Side-chain swaps in a minibinder against a MobA/MobL domain protein

A tyrosine on one of the target's helices marks the spot where nonpolar side chains from separate binder helices converge. The target is a MobA/MobL domain-containing protein from Erythrobacteraceae, and its partner is an 87-residue minibinder.

Target sequence: MTLDTIHEQKESRLADTLRRSAIPPFTASPIMPPDPTDPKRELLRKTHRTAVASALYITRTEGEDWLGPLPNAYMAKADDLVASGRRHPIQNFPPQFRAGRLIWEEADAAAARDPAEAAAVHVIVGLLGIAPEQWRPLLERFIDDHLVIKGMLVDWAIHSKRDDAGGWATHPHAHMIVTARRYRSDMKKGQRQRTWLYSARQIDQLEDAWLAATGLQRLPLAA

Starting binder sequence: MKVIMERIEERLKFLIEKLKKGGSEKYKKNVDELTKNEKIKSILKSLIEAVKENPEGVDVFKVLEKVSELDIDESFEIEFVLIILVY

That tyrosine is target Y74. Every structure and outcome here reflects a computed view of the interface, not a laboratory measurement. Each design makes swaps in the parent sequence, meaning the best binder so far, and is compared with it.

1. Problem: What is the predicted binding outcome of E17M? Solution: An improvement, and the swap is kept. In binder helix 1, E17 only grazes target S21, and M17 makes no lasting contact, so the contacts do not explain the gain.

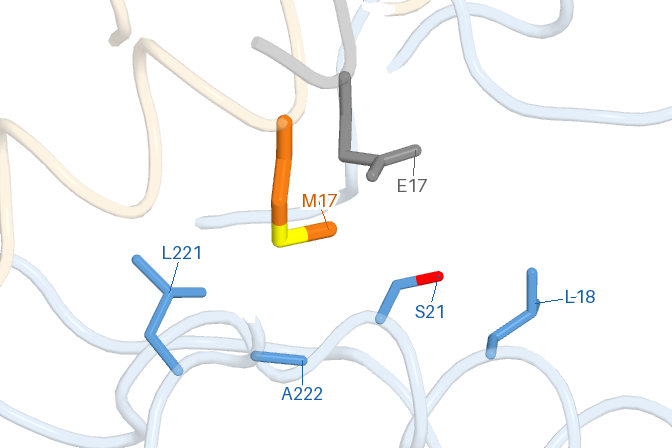
E17M beside target L18, S21, L221 and A222, with the old side chain gray, the new one orange and target residues blue. Only one of the repeated predictions is pictured each time, with dashes for its possible hydrogen bonds; the text follows the consensus of the predictions, so the two can differ.

2. Problem: Does F76T weaken or strengthen the modelled grip? Solution: It weakens it greatly and is dropped. F76, in binder helix 5, rests against target P30, M32 and H48, whereas the variant cannot be placed reliably. Small, polar threonine probably cannot replace the ring's packing surface.

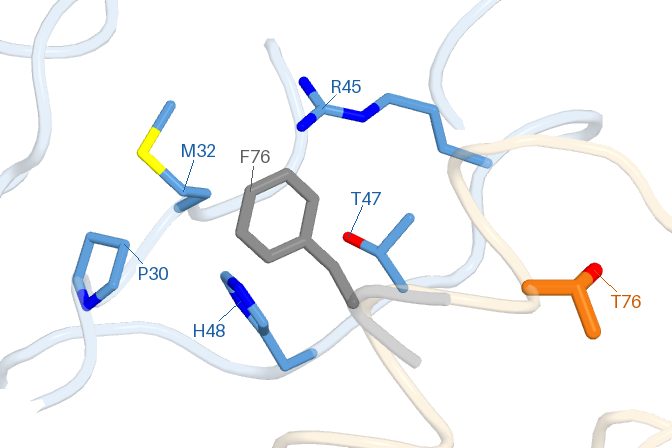
F76T with target P30, M32, T47 and H48.

3. Problem: If R11K is made, does binding suffer? Solution: No, it is predicted to improve, and K11 joins the parent sequence. In binder helix 1, arginine hydrogen-bonds to target T27 and S29, while lysine keeps only the T27 bond. Binder M17 gains packing against target H171 and binder K21 a salt bridge to target D163, though binder F76 leaves target H48. The shorter side chain may let the helix settle better.

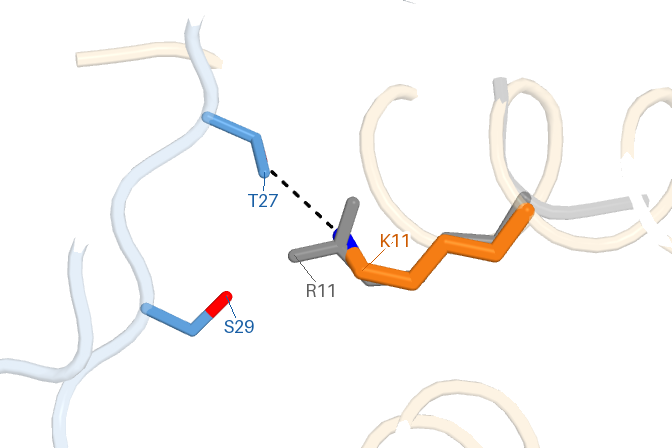
R11K with target T27 and S29.

4. Problem: Is predicted binding preserved, improved or reduced following K11Q? Solution: Sharply reduced, so K11 stays. Glutamine loses the bond to target T27 and merely brushes target S29. Binder M17 comes away from target I23 and H171, although binder Y87 picks up target I23. Lysine's reach and charged tip may help position helix 1.

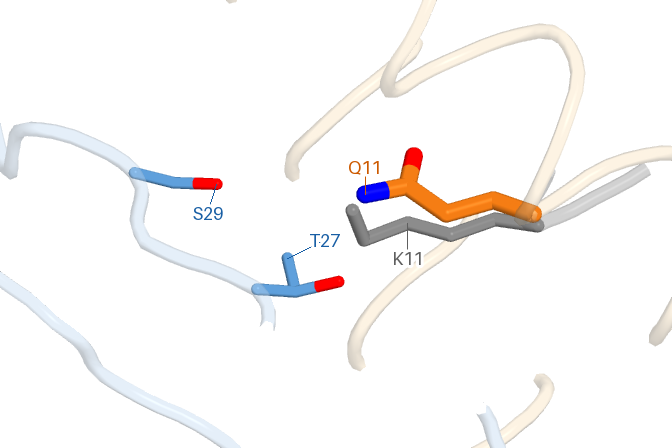
K11Q with target T27 and S29.

5. Problem: What is the outcome of R7W with K21R? Solution: A reduction in predicted binding, and neither is kept. In binder helix 1, R7 skims target residues T27 to P30, while W7 lies against target T27, A28, S29 and I203. Binder R21 retains the salt bridge to target D163 but loses lysine's bond to the target W168 backbone. Binder M1 loses target A200 and I203, and binder M17 loses target I23. Tryptophan may crowd out M1, but either swap could be responsible.

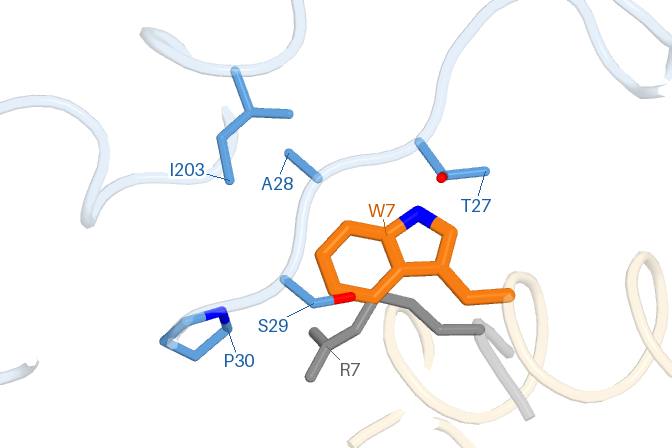
R7W with target T27, A28, S29, P30 and I203.

6. Problem: Does E33P loosen or tighten the predicted hold? Solution: It loosens it severely, so E33 remains. This glutamate in binder helix 2 touches target A73 and hydrogen-bonds to its backbone. With proline, no dependable binding arrangement emerges. Proline's side chain cannot make that bond and may also distort the helix.

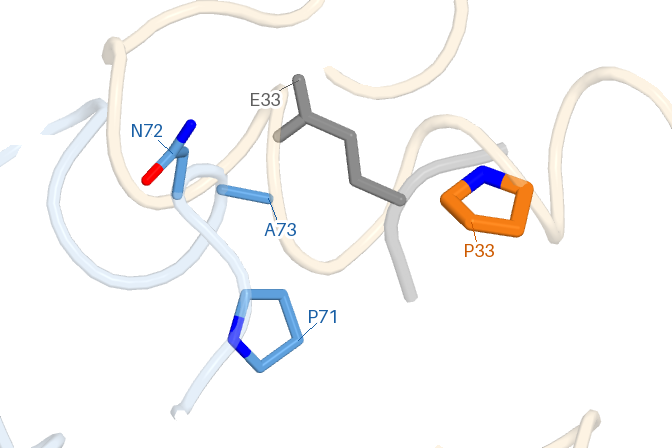
E33P with target P71, N72 and A73.

7. Problem: If D73S and F80G are made together, does binding suffer? Solution: Yes, heavily in the prediction, and both are discarded. In binder helix 5, D73 grazes target R45 and F80 leans on target H48. The variant's position is uncertain. Trading a ring for flexible glycine plausibly costs packing and helix stability, though the pair does not isolate that effect.

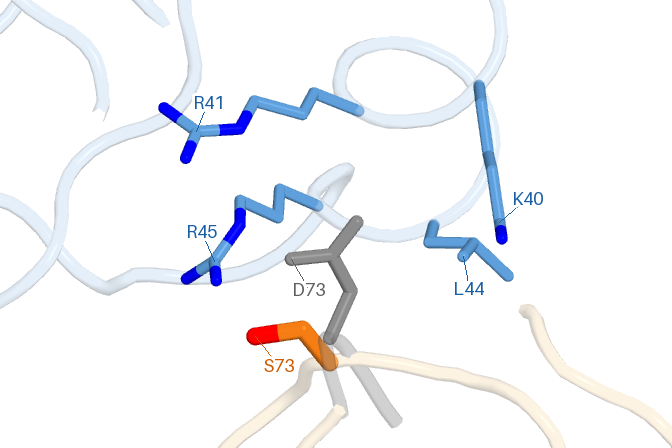
D73S with target K40, R41, L44 and R45.

8. Problem: Is computed binding preserved, improved or reduced after I83F? Solution: Greatly reduced, so I83 stays. This residue in binder helix 5 sits against target I124, and the variant finds no convincing placement. Phenylalanine is also nonpolar, so its size or shape is the likely difficulty.

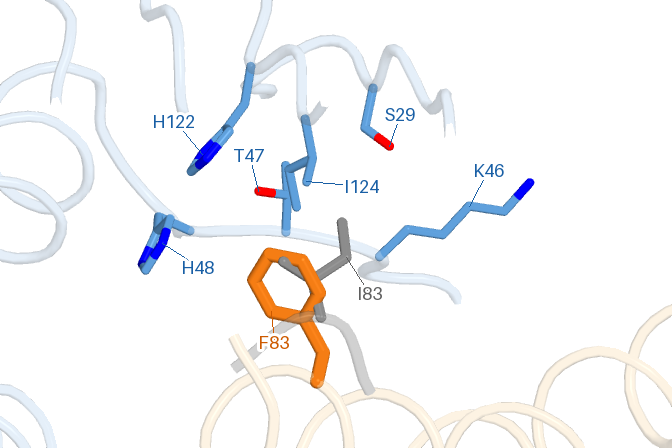
I83F with target T47, H48, H122 and I124.

9. Problem: What does E77R do to binding? Solution: It brings a large predicted reduction and is dropped. E77, in binder helix 5, has only glancing contact with target L44 and T47, yet the variant has no trustworthy placement. The contacts do not explain this, though repulsion from the target's basic R45 and K46 is possible.

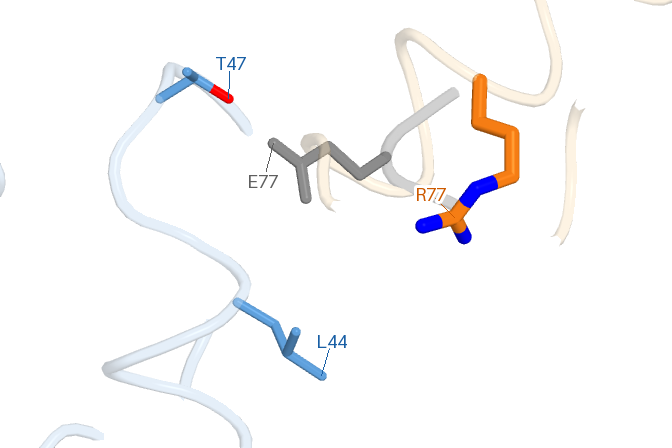
E77R with target L44 and T47.

10. Problem: Does L34Q weaken or strengthen the modelled grip? Solution: It weakens it markedly, and L34 is retained. Leucine in binder helix 2 nestles against target P71, A73 and Y74, while glutamine leaves the complex poorly defined. A polar amide probably suits this largely nonpolar patch badly.

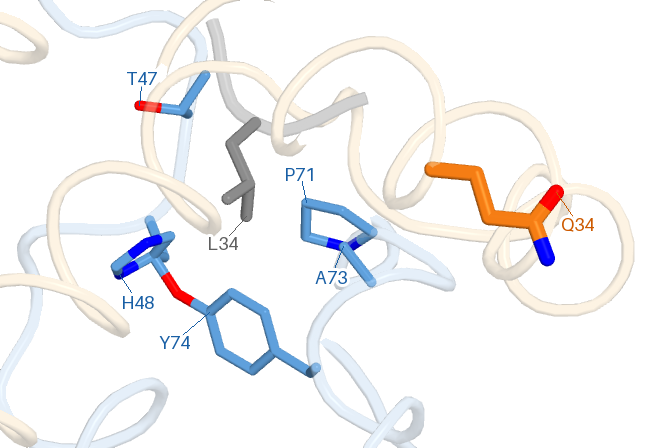
L34Q with target P71, A73 and Y74.

11. Problem: With R7K and N30E, does binding suffer? Solution: No, it is expected to improve, and both enter the parent sequence. Where binder R7 only skims the target, K7 hydrogen-bonds to the backbone of target A28. In binder helix 2, E30 touches target A73 as asparagine does. Binder F76 loses target P30. The new bond may help, but neither swap can be credited alone.

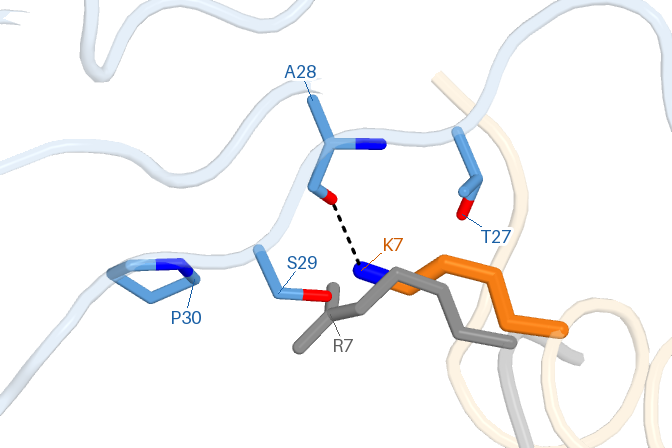
R7K with target T27, A28, S29 and P30.

12. Problem: Is predicted binding preserved, improved or reduced following D73E? Solution: Reduced, so D73 stays. In this parent sequence, D73 rests on target L44. The variant docks differently, with E73 hydrogen-bonding to target Y57, H159, H173 and H175 and forming salt bridges with target R60 and K77. Binder Y87 otherwise occupies much of this pocket, so these attractive contacts probably come at the expense of the original interface.

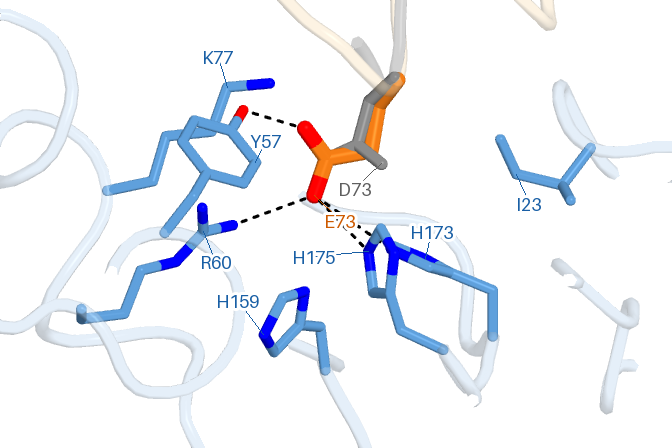
D73E with target Y57, R60, K77, H159, H173 and H175.

13. Problem: What is the outcome of K11R with Y87K? Solution: A reduction in computed binding, and neither is kept. Binder K11 bonds to target T27. The binder's last residue, Y87, packs against target I124, H173 and H175, and its backbone bonds to target Y57, R60, H159 and H173. The variant sits differently, with R11 just reaching target L221 and K87 grazing target P220 and A222. Losing the ring may matter, but design 3 suggests that arginine also carries a cost.

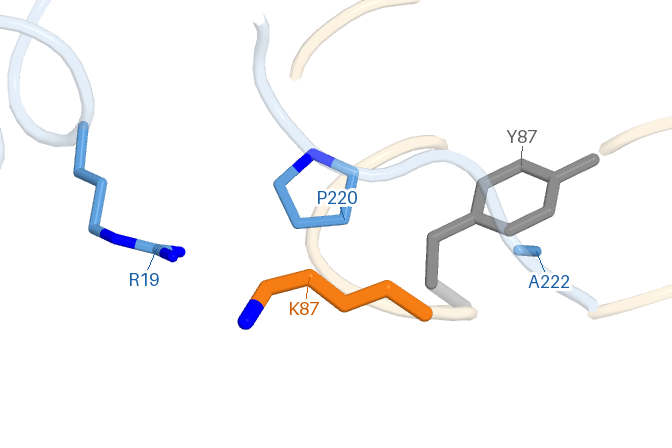
Y87K with target R19, P220 and A222.

14. Problem: Do E30D and V86P loosen or tighten the predicted hold? Solution: They loosen it greatly and are discarded. Binder E30 touches target A73, and V86, in binder helix 5, brushes target K77. The variant shifts, and neither new residue keeps a steady contact. Proline may disturb the end of the helix, though the effects cannot be separated.

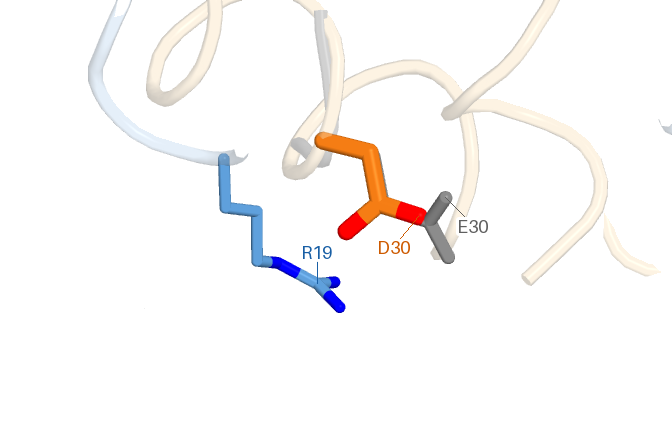
E30D with target R19.

15. Problem: If E79I is made, does binding suffer? Solution: Yes, it is predicted to, so E79 remains. Glutamate in binder helix 5 hydrogen-bonds to target S29. Isoleucine's side chain cannot, and it has no lasting partner in the repositioned complex. That bond may help orient the binder.

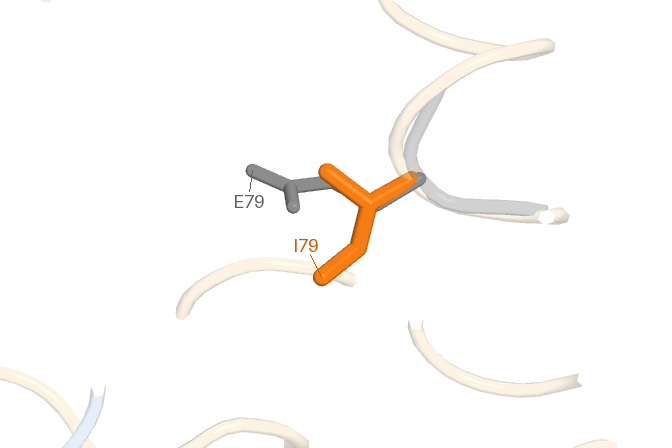
E79I, showing the old and new binder side chains.

16. Problem: Is modelled binding preserved, improved or reduced after F80S and I84W? Solution: Reduced, and both are dropped. In binder helix 5, F80 lies against target T47, H48 and Y74. Binder I84 packs against target Y57 and Y74, with its backbone bonding to target Y57 and K77. The variant relocates, putting S80 by target P24 and W84 on target L18, R19 and L219. Either swap could spoil the fit around target Y74.

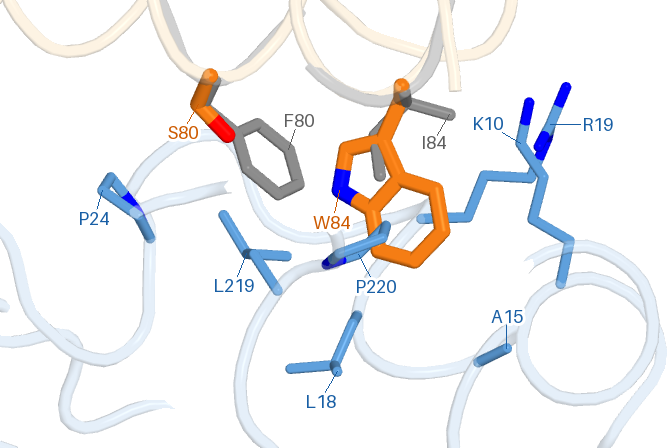
I84W and F80S with target L18, R19, P24 and L219.

17. Problem: What is the predicted binding outcome of F80Y? Solution: A reduction, so F80 stays. The binder docks another way, and the ring trades target T47, H48 and Y74 for target L18, A22, I23, P24 and L219, with a hydrogen bond to the L18 backbone. The original niche may not accommodate the added hydroxyl.

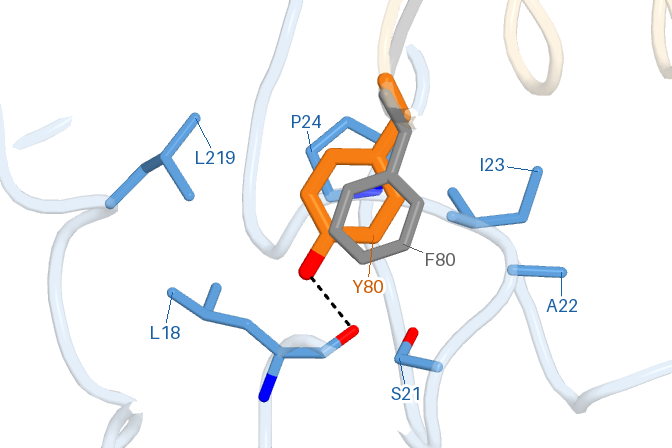
F80Y with target L18, A22, I23, P24 and L219.

The best overall is design 11, carrying R7K, R11K, E17M and N30E. It is predicted to bind far better than the starting binder, and its interface is modelled with confidence.

Final binder sequence: MKVIMEKIEEKLKFLIMKLKKGGSEKYKKEVDELTKNEKIKSILKSLIEAVKENPEGVDVFKVLEKVSELDIDESFEIEFVLIILVY

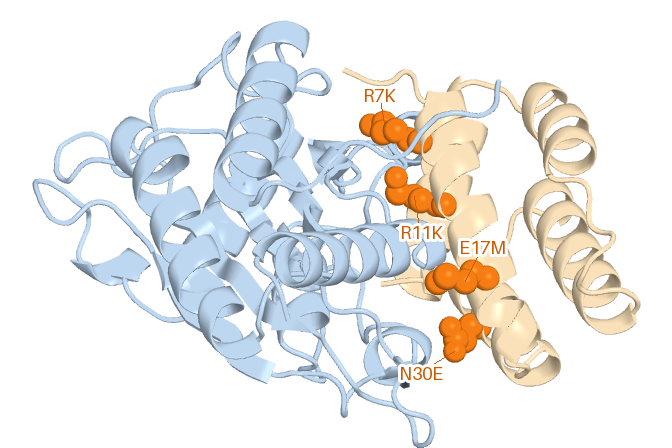
The whole final complex, with the target pale blue, the binder pale orange and side chains that differ from the start as orange spheres.

Along binder helix 1, the predictions favor lysine at 11, facing target T27, over arginine or glutamine, and methionine over glutamate at 17. Binder K7 and E30 are favored as a pair, and the best design retains K21 opposite target D163. Around target T47, H48 and Y74, the predictions favor closely fitting nonpolar side chains, namely binder L34, F76, F80 and I84, with I83 alongside. Binder Y87 fills the target's histidine-rich pocket, although it and I84 are changed only in paired swaps.

The predictions also favor keeping the acidic binder residues E33, D73, E77 and E79. They argue against proline in the contacting helices, charge reversal at 77, a bulkier ring at 83 and added polarity at 34, 76 or 80.